Scientist: The target is the uncharacterized protein YjdI from Escherichia coli O157:H7: MDQALLDGGYRCYTGEKIDVYFNTAICQHSGNCVRGNGKLFNLKRKPWIMPDEVDVATVVKVIDTCPSGALKYRHK

The starting design is an 87-residue minibinder: SRLRRALERVFEEFRDELSAKQQKEFSDFIDYAAEKAKHVSDKLMREFLRIVRKIARKAKSMSADQFRLGLLIALADFLDAIAEDDD

Co-folded model of the target and the binder:
Amino acid sequence: MDQALLDGGYRCYTGEKIDVYFNTAICQHSGNCVRGNGKLFNLKRKPWIMPDEVDVATVVKVIDTCPSGALKYRHK
Amino acid sequence: SRLRRALERVFEEFRDELSAKQQKEFSDFIDYAAEKAKHVSDKLMREFLRIVRKIARKAKSMSADQFRLGLLIALADFLDAIAEDDD
């Protein structure tokens, strides 16, 4: 886990190969990232972010296209 | 519930700054959130309310759809935080 992100207010959603971090305070609320991949993000699910539902390249691509900085990832 | 009352106070605080459609979205959000979140520590509740207030302060710069989505994203994160605390 990346302690600097945790200290910055990000919540970690752990996967086998990649972790996803989300900070709701930074979120711009556009929804584009959430609509971009429904297997990775699903607001009706608990946890709502599941990094292992898609391949690592998909996680990276979706998050890299999100402009706000509310989403980060870290390879294992 | 304690969460419902807290969210209703936030809604009353910002009511005049919300469009009619945003008021409906916030009201529907309160009902949904109160149903989904049963037991919440004081710390998590304060953090959630801070985020909800932040979204409400930006409501004039959002469409009603963006406002609704912002509230639902905040709730999804909050519900995940509650689940972690139940250990």

Where does it sit?

Colleague: Its helix 3 lies along the target's loop from Thr24 to His29. Helix 4 covers a hydrophobic patch around target Phe22, Leu43 and Trp48, and reaches target Arg11 and Tyr13. All structures and outcomes here are computed; no binding is measured.

Scientist: Each step edits the parent, the best binder so far. Take tyrosine in place of Met62, asparagine in place of Gly70 and glutamate in place of Ile73. The first two sit by target His29, while Ile73 fills the hydrophobic patch. Better, worse or equivalent?

Colleague: A far worse predicted binder, with no reliable placement on the target. Burying a charge at position 73 is a likely cause, though the edits come together.

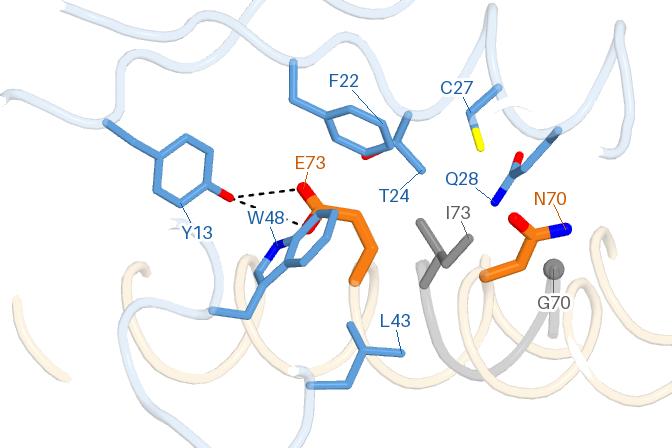
Glutamate in place of Ile73 and asparagine in place of Gly70 near target Phe22, Leu43 and Trp48, with old side chains gray, new ones orange and target residues blue. Throughout, dashed lines are the polar contacts of just the one model drawn; the discussion ignores those that don't recur across predictions.

Scientist: Take tyrosine in place of Lys54, asparagine in place of Ile55 and glutamine in place of Gly70. Lys54 hydrogen-bonds to target Ala25's backbone; the others adjoin target His29. Does the grip weaken or strengthen?

Colleague: Neither; the predicted grip is essentially unchanged. Tyr54 and Gln70 rest against target Gln28, and Gln70 hydrogen-bonds to it and target Gly31. These gains may just offset the lost contacts. The parent stays.

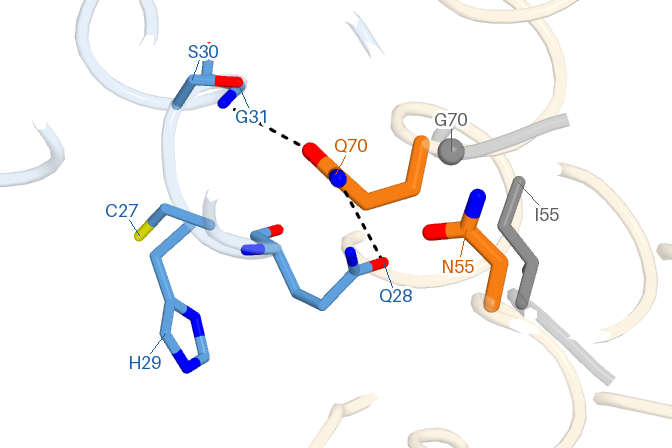
Glutamine in place of Gly70 and asparagine in place of Ile55, near target Gln28 and His29.

Scientist: Which way does binding move with methionine in place of Ile51, serine in place of Gly70 and leucine in place of Ala76? Ile51 touches target Thr24 and Ala25, Gly70 grazes target His29, and Ala76 meets target Trp48.

Colleague: Sharply downward in the prediction, leaving no trustworthy arrangement. Leucine may crowd target Trp48, but there are no contacts to confirm that.

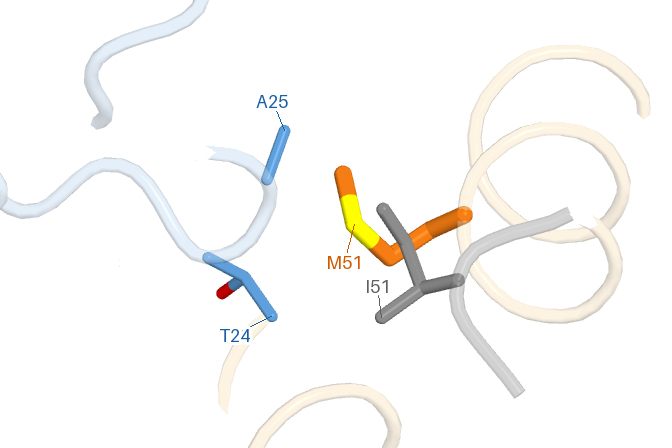
Methionine in place of Ile51, near target Thr24 and Ala25.

Scientist: Evaluate tryptophan in place of Ile73, threonine in place of Asp77 and aspartate in place of Leu79. Ile73 occupies the patch, Asp77 forms a salt bridge with target Arg11, and Leu79 brushes target Lys46.

Colleague: A much worse predicted binder, without a dependable docking position. Tryptophan may be too bulky for the patch, and threonine cannot keep the salt bridge.

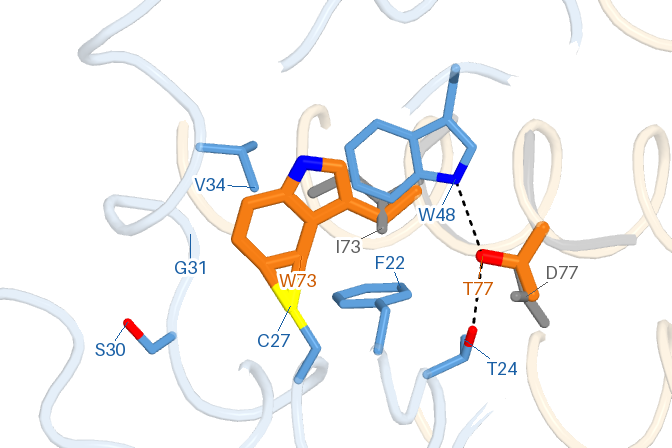
Tryptophan in place of Ile73 and threonine in place of Asp77, near target Phe22 and Trp48.

Scientist: Take threonine in place of Gln66, isoleucine in place of Leu69 and asparagine in place of Asp87. Gln66 grazes target His29, Leu69 touches target Gly31, and Asp87 has no lasting partner. Weaker or stronger?

Colleague: Stronger, as modelled, and this becomes the parent. Thr66 touches target Ser30 and hydrogen-bonds to target Arg35, which Ile69 also contacts. Binder Lys58 gains a hydrogen bond to target Gln28's backbone. Engaging the arginine plausibly helps, though no edit is isolated.

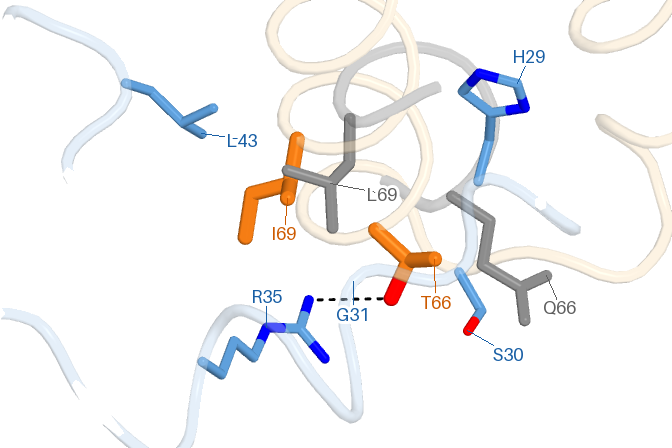
Isoleucine in place of Leu69 and threonine in place of Gln66, near target Ser30 and Arg35.

Scientist: In what direction, if any, does binding move with glutamate in place of Lys36, a helix 2 residue with no steady hold on the target?

Colleague: Predicted binding moves upward, and the edit is kept. Glu36 forms a salt bridge with target Lys46, so the charge reversal probably turns repulsion into attraction.

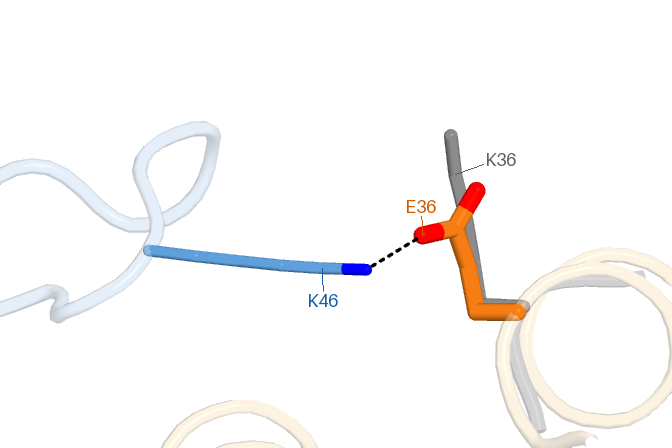
Glutamate in place of Lys36, near target Lys46.

Scientist: Evaluate tyrosine in place of Phe11, arginine in place of Glu35 and aspartate in place of Asn87. None of the originals consistently touches the target.

Colleague: Equivalent in the prediction, so the parent stays. Binder Lys54 gains a hydrogen bond to target Cys27's backbone, but the new residues find no target partners, which probably explains the tie.

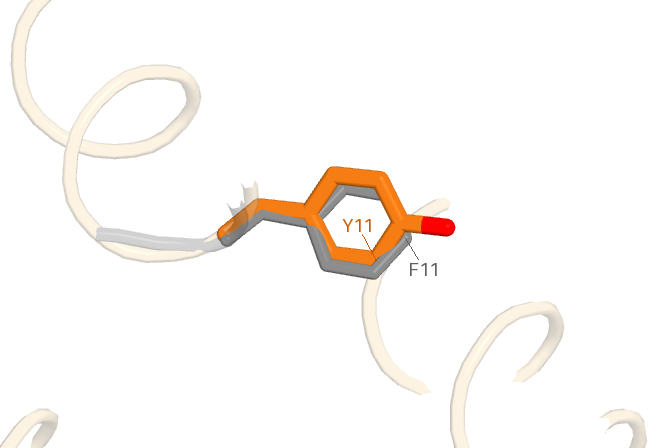
Tyrosine in place of Phe11, with no target residue close enough to draw.

Scientist: Does the grip weaken or strengthen with leucine in place of Ile69, serine in place of Asp77 and aspartate in place of Glu84? Ile69 now only skims target Gly31, Arg35 and Leu43; both original acids pair with target Arg11.

Colleague: The predicted grip weakens. Leu69 contacts target Arg35 and Asp84 keeps its salt bridge, but Ser77 retains only target Phe22, losing Arg11 and Thr24. The missing charge is the likeliest cause, consistent with the earlier threonine there.

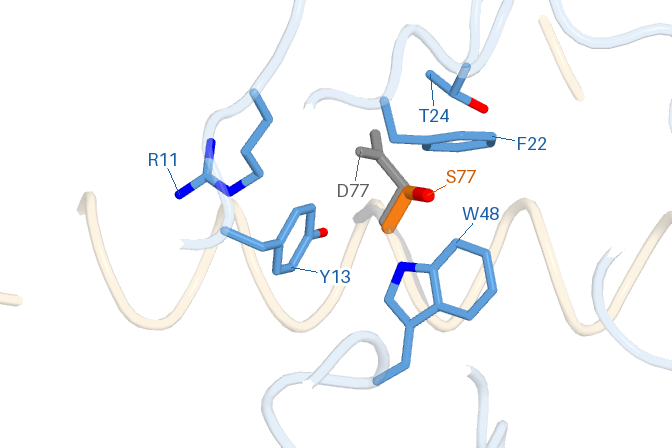
Serine in place of Asp77, near target Arg11, Phe22 and Thr24.

Scientist: Take aspartate in place of Ile69, isoleucine in place of Asp80 and glutamine in place of Ala81. Asp80 hydrogen-bonds to target Tyr13 and Trp48's backbone; Ile69 and Ala81 graze target Arg35 and Arg11, respectively. Which way does binding go?

Colleague: Steeply downward, by prediction. Asp69 pairs with target Arg35, but binder Asp65 loses its salt bridge to that arginine, and Thr66 its hydrogen bond. Ile80 keeps touching target Tyr13 but loses both hydrogen bonds. Disrupting either polar network could be costly.

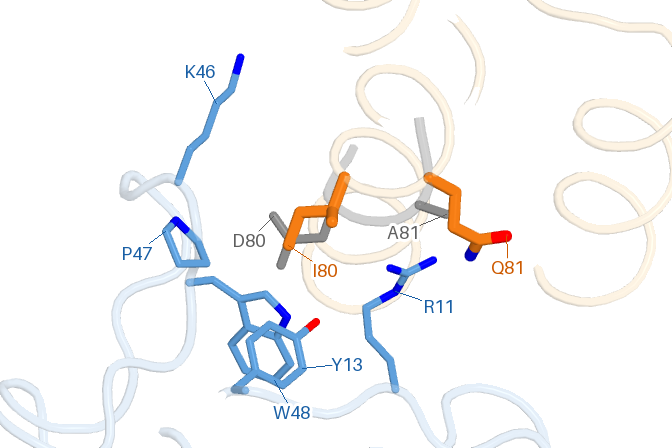
Isoleucine in place of Asp80 and glutamine in place of Ala81, near target Arg11, Tyr13 and Trp48.

Scientist: Evaluate just tryptophan in place of Ala81, which scarcely reaches target Arg11.

Colleague: An equivalent predicted binder, so it isn't kept. Trp81 lies against target Arg11, but binder Asp77 loses its salt bridge there, and binder Lys58 and Thr66 lose hydrogen bonds. Gains and losses seem to cancel.

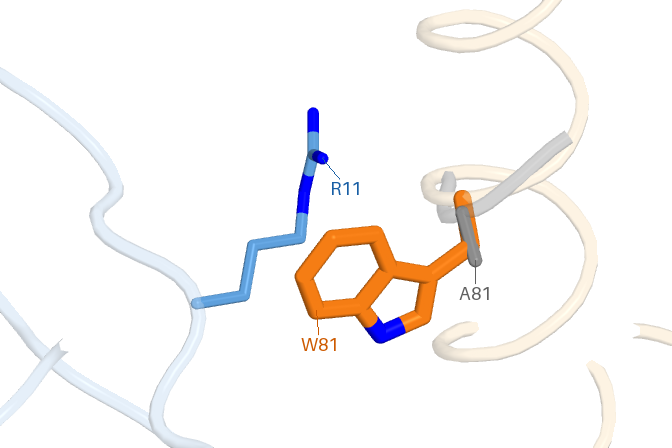
Tryptophan in place of Ala81, near target Arg11.

Scientist: Does threonine in place of Ile51, which rests on target Thr24 and Ala25, loosen or tighten the grip?

Colleague: Neither, as modelled, and the parent stays. Thr51 only brushes target Thr24 and His29, suggesting that close hydrophobic contact here contributes little.

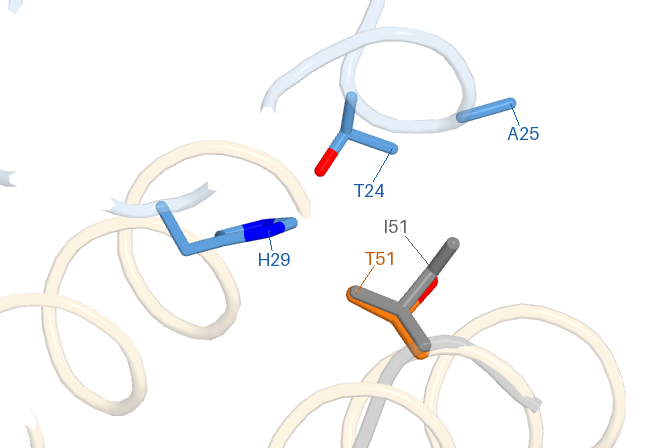
Threonine in place of Ile51, near target Thr24, Ala25 and His29.

Scientist: Take glutamine in place of both Ile51 and Asp65, and aspartate in place of Ala81. The originals respectively touch target Thr24 and Ala25, pair with target Arg35, and graze target Arg11. Where does binding move?

Colleague: Far downward in the prediction. Gln51 still touches target Thr24 and Asp81 pairs with target Arg11, but Gln65 hardly reaches target Arg35. Losing that salt bridge, along with several contacts to the target's loop, may outweigh the gain.

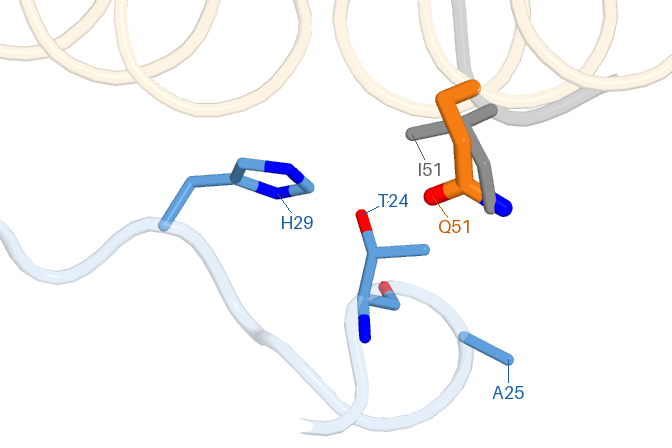
Glutamine in place of Ile51, near target Thr24, Ala25 and His29.

Scientist: Evaluate glycine in place of Ala6, arginine in place of Asp42 and valine in place of Ile55. Only Ile55 has a steady partner, target His29.

Colleague: A better predicted binder, and the new parent. Val55 keeps that contact, while Gly6 and Arg42 make none that lasts. Binder Ile69 and Leu72 settle against target Arg35 and Leu43, though binder Lys58 loses its hydrogen bond. Helix 4 may seat better, but the contacts don't reveal which edit is responsible.

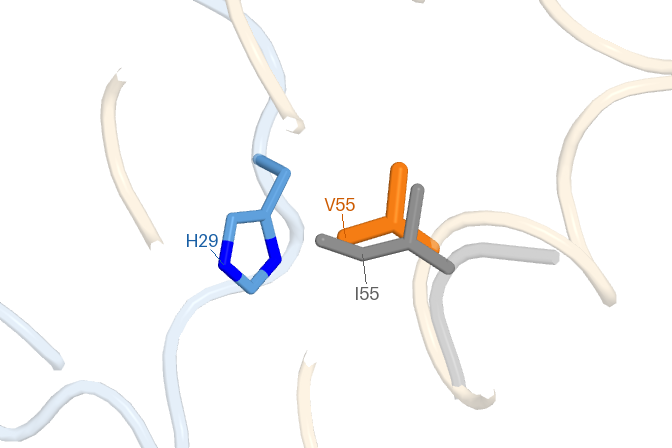
Valine in place of Ile55, near target His29.

Scientist: Take glutamate in place of Tyr32 and tryptophan in place of both Asp65 and Leu72. Tyr32 has no regular partner, Asp65 pairs with target Arg35, and Leu72 touches target Leu43. Weaker or stronger?

Colleague: Weaker, as computed. Glu32 stays unengaged, Trp65 lies against target Gly31 and Arg35 without a salt bridge, and Trp72 only skims target Leu43. Binder Thr66 and Ile69 also lose their hold on that arginine. Bulk seems a poor substitute for charge pairing and fit.

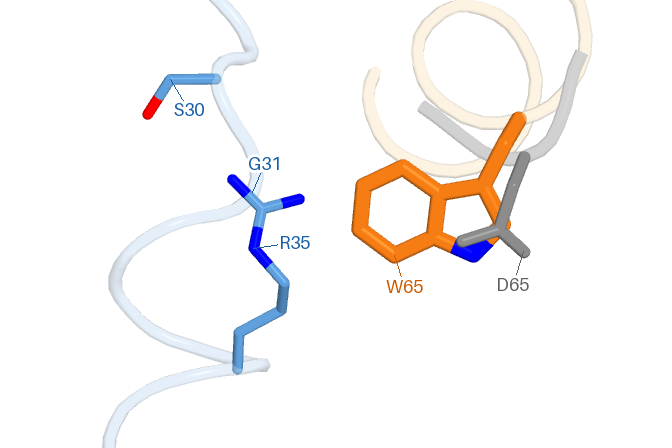
Tryptophan in place of Asp65, near target Ser30, Gly31 and Arg35.

Scientist: Which way does binding move with arginine in place of Lys24, Lys54 and Lys58? Lys24 lacks a stable contact, Lys54 hydrogen-bonds to target Ala25's backbone, and Lys58 grazes target Cys27 and Gln28.

Colleague: Predicted binding stays put, as does the parent. Arg54 keeps the backbone bond and Arg58 adds one to target Gln28, while binder Ile51 and Ile73 lose touch with target Ala25 and Leu43, respectively. These charge-preserving edits appear to be an even trade.

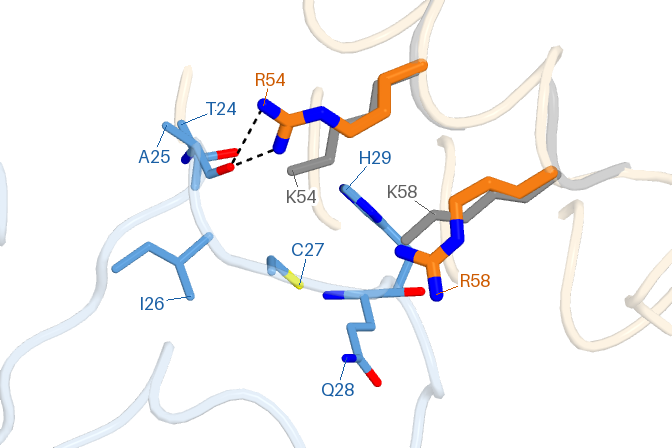
Arginine in place of Lys54 and Lys58, near target Ala25, Cys27 and Gln28.

Scientist: Which design is best overall?

Colleague: The parent from the step that introduces Val55: SRLRRGLERVFEEFRDELSAKQQKEFSDFIDYAAEEAKHVSRKLMREFLRIVRKVARKAKSMSADTFRIGLLIALADFLDAIAEDDN

It carries Gly6, Glu36, Arg42, Val55, Thr66, Ile69 and Asn87. Its predicted binding is far better than the start's, with moderate confidence in the interface.

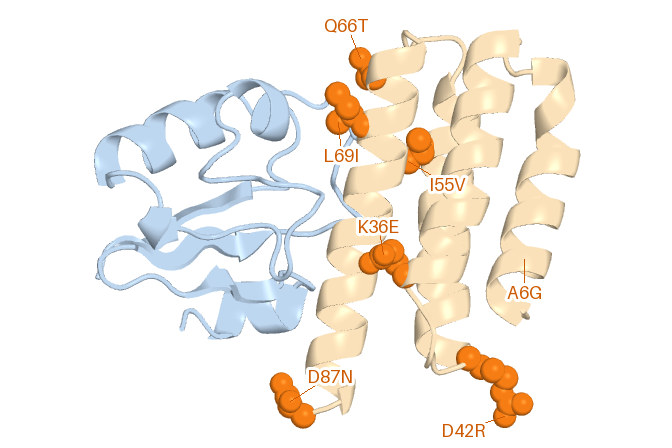
The final complex, with the target pale blue, the binder pale orange and side chains that differ from the start as orange spheres.

Scientist: What does this target want from a binder?

Colleague: The predictions favor a helix with a hydrophobic center and acidic flanks. Binder Ile73 covers target Phe22, Leu43 and Trp48, supported by binder Leu72 and a small Ala76. On one flank, binder Asp77 and Glu84 pair with target Arg11, and binder Asp80 hydrogen-bonds to target Tyr13. On the other, binder Asp65, Thr66 and Ile69 offer target Arg35 a charge, a hydroxyl and a nonpolar surface.

On helix 3, Val55 suits target His29, while position 51 tolerates threonine. An acid at binder position 36 is the only gain isolated to one edit, although its salt bridge to target Lys46 is not among the final design's steady contacts.

The predictions disfavor charge or great bulk at binder position 73, and removing the acids at 65, 77 or 80, though those warnings all rest on combined edits.